# Substitutions in a nanobody against a HEPN domain protein

The target is a SAV-6107-like HEPN domain-containing protein from Streptomyces.

Target sequence: MRAEAPVHRWPDVGRMVDWRSADALVLTADSVLNRAVEAPPARELVEERSRRLRRGLGEWCEVFAGATHPGARALVRAGRRRVSRPEGGGGEENAWLVLRQVAALVRGFHDLAVRLRGHEGAESP

Starting nanobody, numbered sequentially along the chain: QVQLQESGGGLVQAGGSLRLSCAASGSVSDDSAFTWYRQAPGKQREWVATMIGLFLLRYASSVEGRFTLSRDNAKNTVYLQMNSLKPEDTAVYYCNLNNGGVDYWGQGTQVTVSS

All structures and outcomes here are computed predictions, not experimental measurements.

## 1. F55→L

Problem: Does F55→L give the target a stronger predicted partner than the starting binder?

Solution: No, a far weaker one. In the binder's CDR2 loop, F55 nestles among target V17, D18, S21, A22, L25, G56, E59 and W60, with backbone hydrogen bonds to D18 and E59. The leucine design has no reliable pose, perhaps because its smaller side chain underfills this pocket.

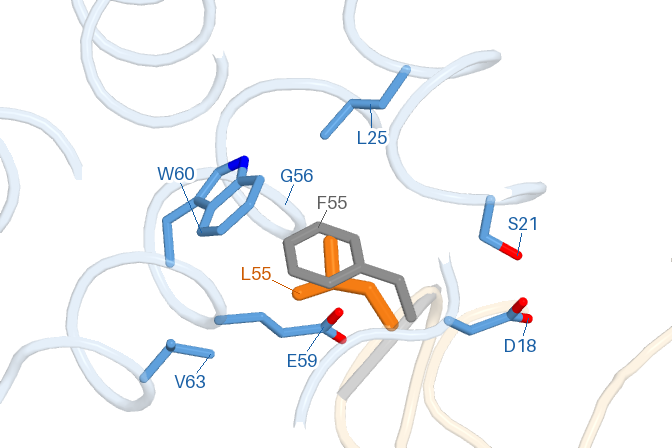
F55→L near target L25, G56 and W60, with the old side chain gray, the new one orange and target residues blue. These views use one predicted model apiece and draw its polar contacts as dashes; only those that persist from model to model count as bonds in the text.

## 2. F55→H

Problem: Does F55→H impair predicted binding?

Solution: Yes, severely, and the binder cannot be placed with confidence. Histidine keeps a flat ring, but a smaller, polar one, probably a poor match for target A22, L25 and W60.

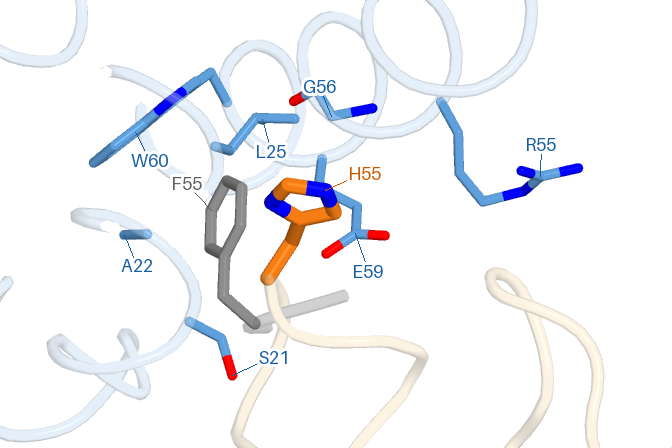
F55→H, overlaid on the earlier pose, near target A22, L25 and W60.

## 3. G53→V

Problem: Weaker or stronger in the model: the binder with G53→V?

Solution: Weaker. In CDR2, glycine only grazes target E59. Valine rests against target R55, but three binder residues lose packing: D31 with target R55, L54 with R52 and F55 with L25. The branched hydrophobic group may nudge its neighbors out of place.

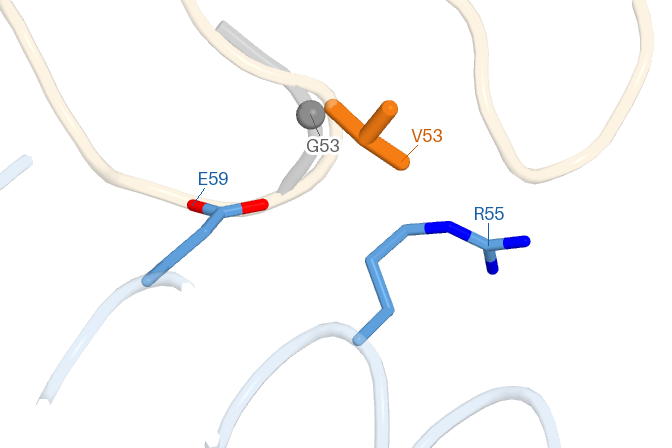
G53→V beside target R55 and E59.

## 4. D30→Q + L57→F

Problem: Does D30→Q + L57→F make a stronger predicted partner than the incumbent?

Solution: No, a weaker one. In CDR1, glutamine gives up the aspartate's salt bridge to target R52. In CDR2, phenylalanine keeps the leucine's contacts with target M16, V17 and D18. Binder Y59 and T68 gain hydrogen bonds to target R15, while binder D31, M51 and L54 lose packing. The missing bridge is a plausible cause, but neither substitution is isolated.

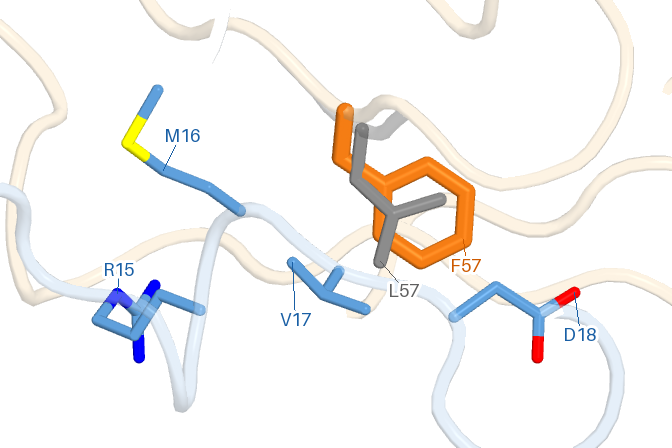
L57→F beside target R15, M16, V17 and D18.

## 5. I52→V + F55→Y

Problem: Is I52→V + F55→Y predicted to impair binding?

Solution: Yes, greatly, and no dependable pose emerges. One substitution shortens a CDR2 residue that merely brushes target E59, and the other adds a hydroxyl to the pocket-filling ring. This design alone cannot separate their effects.

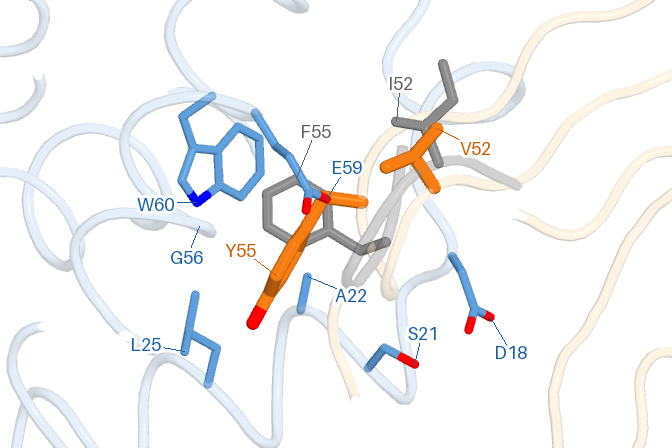
I52→V + F55→Y, overlaid on the earlier pose, near target L25, E59 and W60.

## 6. F55→Y

Problem: Weaker or stronger by prediction: the binder with F55→Y alone?

Solution: Far weaker, again without a trustworthy pose. Tyrosine is therefore enough to cause a loss like the previous one. The pocket by target L25 and W60 may offer its hydroxyl neither room nor a hydrogen-bond partner.

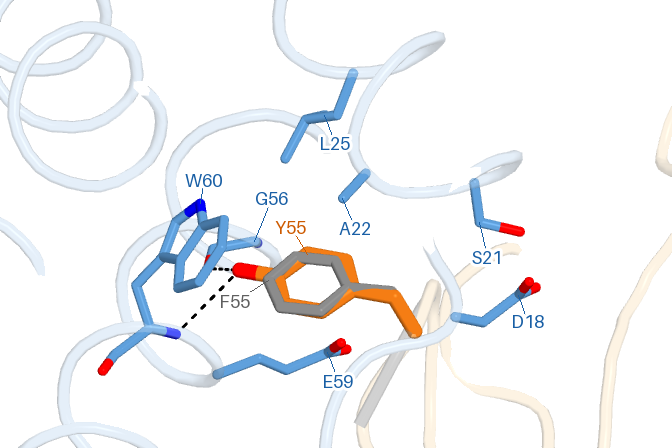
F55→Y near target A22, L25 and W60.

## 7. D30→K

Problem: Does D30→K give the target a stronger predicted partner?

Solution: No, a weaker one. Reversing the charge removes a likely repulsion from target E48, but also the salt bridge to target R52. Lysine finds no lasting contact, and binder D31 and L54 lose packing on target R55 and R52, respectively. These arginines probably disfavor another positive charge nearby.

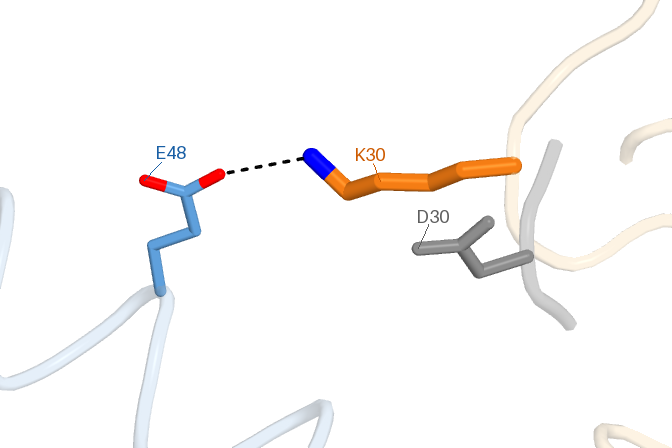
D30→K near target E48, with the old binder overlaid on the new pose.

## 8. F55→L + Y59→R

Problem: Does F55→L + Y59→R impair modelled binding?

Solution: Yes, severely, leaving the pose uncertain. Binder Y59, in CDR2, lies against target R15, so arginine there could bring like charges together. However, F55→L causes a large loss on its own, so the arginine's effect is unknown.

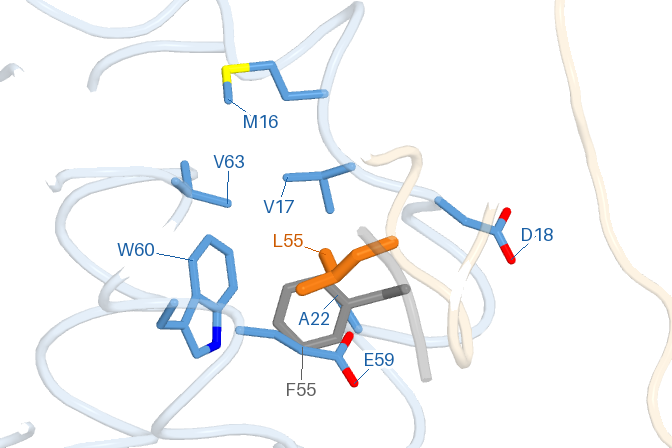
F55→L, overlaid on the earlier pose, near target V17, A22 and W60.

## 9. I52→K

Problem: Weaker or stronger in the model: the binder with I52→K?

Solution: Stronger. Isoleucine hardly reaches target E59, whereas the long, positive lysine forms a salt bridge with target E62. That pairing apparently outweighs the loss of a backbone hydrogen bond between framework F67 and target R15. This design becomes the incumbent.

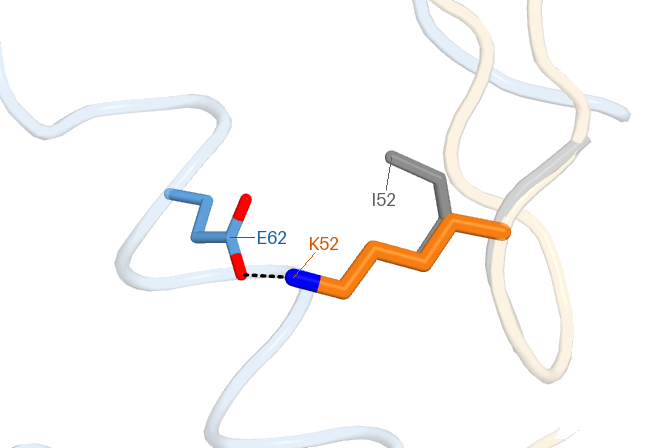
I52→K beside target E62.

## 10. D30→W

Problem: Does D30→W make a stronger predicted partner than the incumbent?

Solution: No, a roughly equivalent one. Tryptophan trades the salt bridge to target R52 for packing across target R51, R52 and R55, as aromatic rings often do with arginines. Binder D31 gains a salt bridge to target R55, while binder L54 loses its packing on target R52. The changes seem to cancel, and D30 stays.

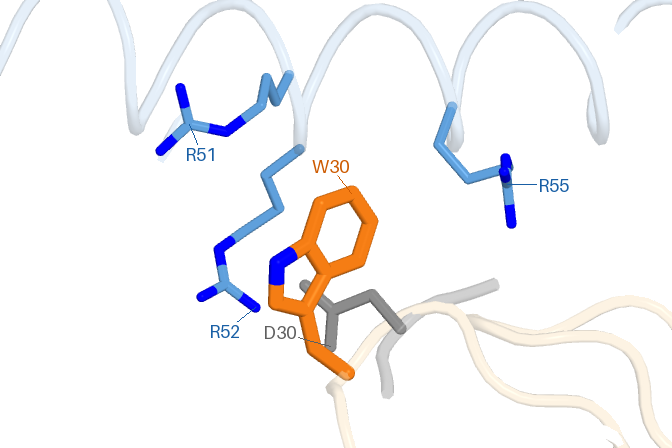
D30→W beside target R51, R52 and R55.

## 11. G53→E + G100→N

Problem: Does G53→E + G100→N impair predicted binding?

Solution: No, it improves it. Glutamate packs against target R55 and forms a salt bridge with it, while its backbone hydrogen-bonds to target E59, despite their like charges. Binder K52 and L56 also gain packing. In CDR3, asparagine only skims target R55, where glycine had no steady contact. Glutamate looks the likelier contributor, though this design cannot prove it. Both substitutions enter the incumbent.

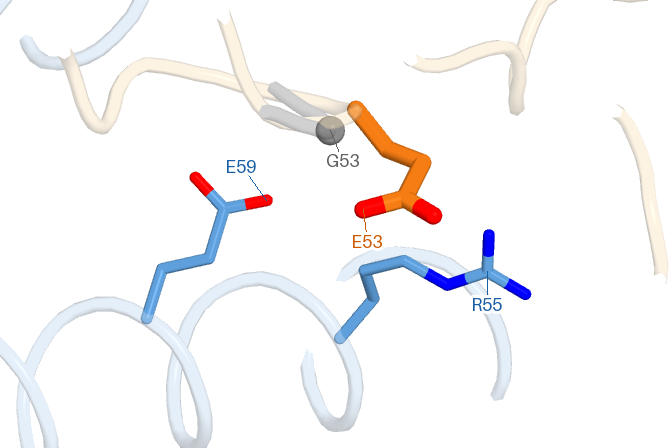
G53→E beside target R55 and E59.

## 12. F55→Y

Problem: Weaker or stronger by prediction: the current incumbent with F55→Y?

Solution: Far weaker, with no convincing pose. The added charge pairs evidently cannot compensate for altering the ring that sits against target L25 and W60.

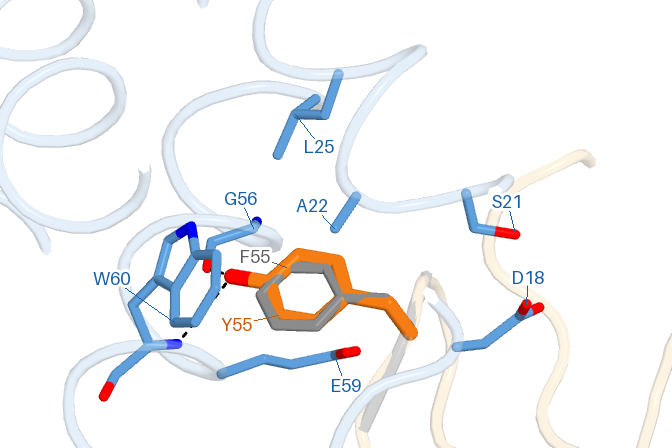
F55→Y near target S21, L25 and W60.

## 13. Y59→L

Problem: Does Y59→L give the target a stronger predicted partner?

Solution: No, a much weaker one. The incumbent's tyrosine touches target R15 only lightly, and leucine makes no persistent contact. So small a change in contacts does not explain so large a loss.

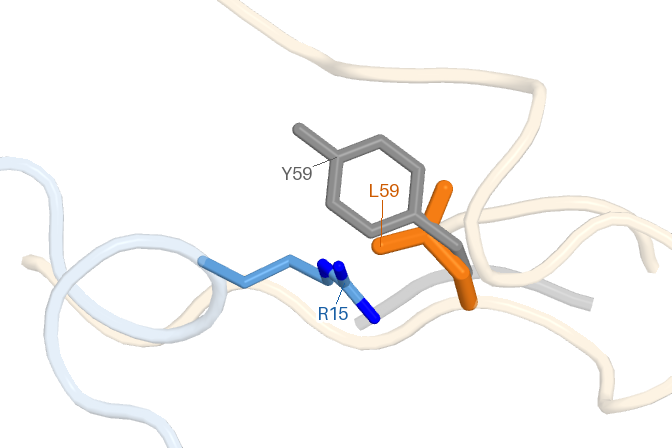
Y59→L near target R15.

## 14. L54→V

Problem: Does L54→V impair modelled binding?

Solution: No, it improves it. Valine keeps this CDR2 position's packing on target L25, R52, R55 and E59 and adds G56, although a backbone hydrogen bond to target S21 goes. Binder D31 gains a salt bridge to target R55. The shorter side chain may sit more snugly against the helix. This design becomes the incumbent.

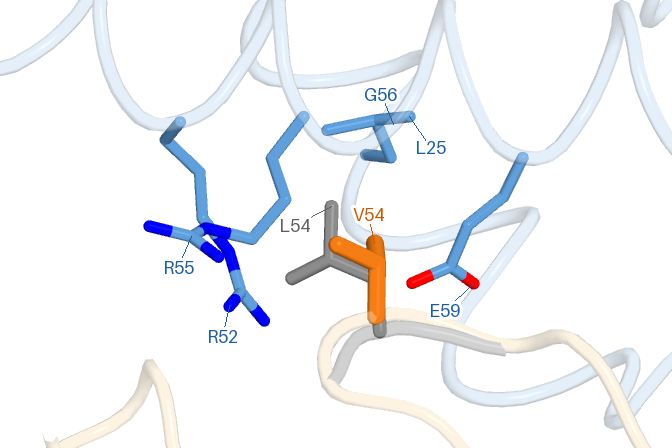
L54→V among target L25, R52, R55, G56 and E59.

## 15. E53→G

Problem: Weaker or stronger in the model: the binder with E53→G?

Solution: Weaker. Glycine keeps the backbone hydrogen bond to target E59 but loses the one to target R52, along with packing on target R55. Binder D31 also loses a salt bridge to target R51. Since binder N100 remains, this reversion shows that the glutamate itself contributes here.

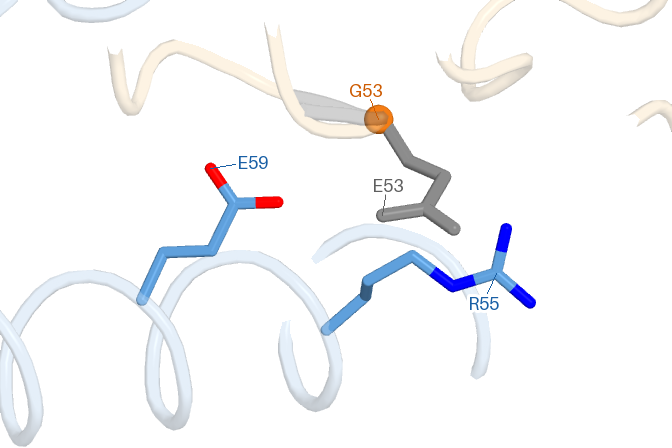
E53→G beside target R55 and E59.

## 16. E53→D + Y59→G

Problem: Does E53→D + Y59→G make a stronger predicted partner than the incumbent?

Solution: No, a far weaker one. Aspartate still packs on target R55 and forms a salt bridge with it, but the hydrogen bond to target R52 disappears, as does binder D31's bridge to target R51. Glycine abandons the tyrosine's contact with target R15. The large loss with Y59→L points toward the missing tyrosine, though neither substitution is tested alone.

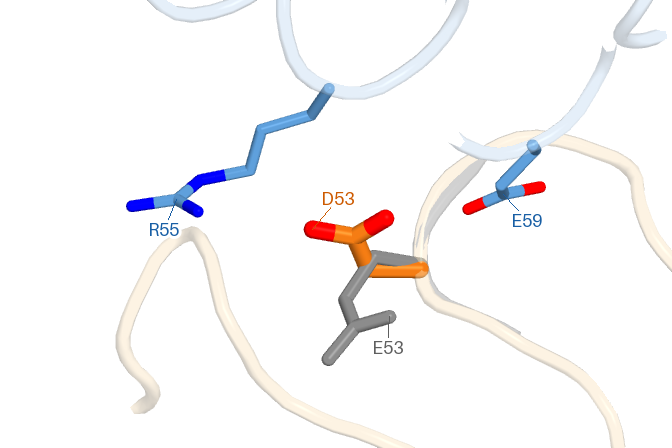
E53→D beside target R55 and E59.

## 17. E53→G + V54→L

Problem: Does E53→G + V54→L impair predicted binding?

Solution: Yes, greatly. Glycine loses the packing on target R55, and leucine regains the backbone bond to target S21 but gives up G56. Binder D31 loses its bridge to target R51, and framework E64 comes near the like-charged target D12. The drop exceeds that of E53→G alone, supporting valine at this position.

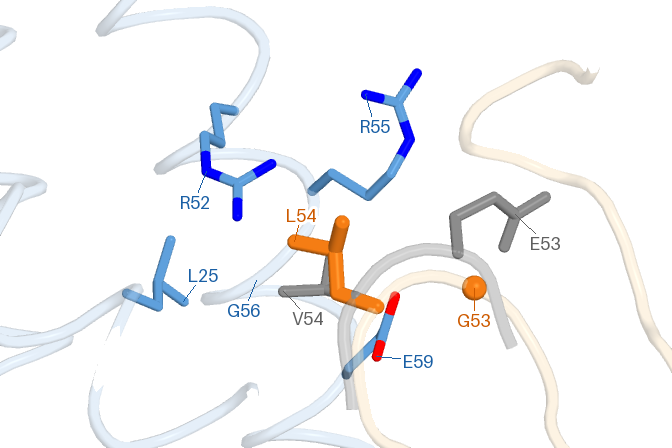
E53→G + V54→L near target L25, R52, R55, G56 and E59.

## What the predictions favor

The best design is number 14, carrying I52→K + G53→E + L54→V + G100→N. It has a confidently modelled interface and is predicted to bind far better than the starting nanobody.

Final sequence: QVQLQESGGGLVQAGGSLRLSCAASGSVSDDSAFTWYRQAPGKQREWVATMKEVFLLRYASSVEGRFTLSRDNAKNTVYLQMNSLKPEDTAVYYCNLNNNGVDYWGQGTQVTVSS

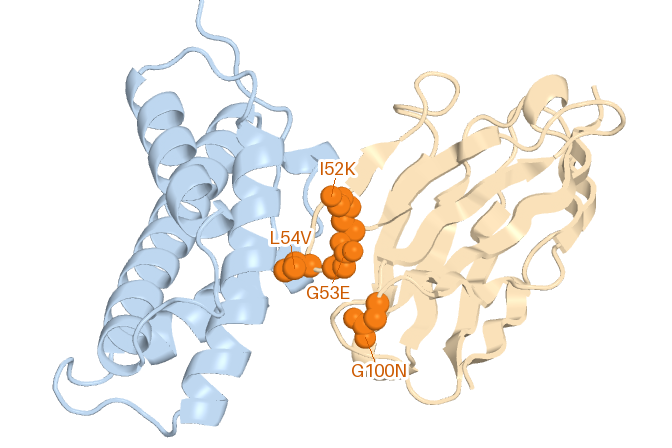
The final complex, with the target pale blue, the binder pale orange and side chains that differ from the start as orange spheres.

CDR2 carries most of the interface. The predictions favor phenylalanine at binder position 55, in the pocket by target A22, L25 and W60, with compact valine beside it at 54. Binder L57 lies along target M16 to D18, and tyrosine is preferred at 59, near target R15, for reasons the contacts leave unclear.

Around this core, they favor complementary charges: lysine at binder 52 for target E62, and glutamate at 53 beside target R55. In CDR1, D31 pairs with target R51, R52 and R55, while position 30 accepts aspartate or tryptophan. Binder N100 has no demonstrated benefit of its own.

The substitutions to avoid in the binder are leucine, histidine or tyrosine at 55, valine or a return to glycine at 53, lysine at 30, and loss of the tyrosine at 59.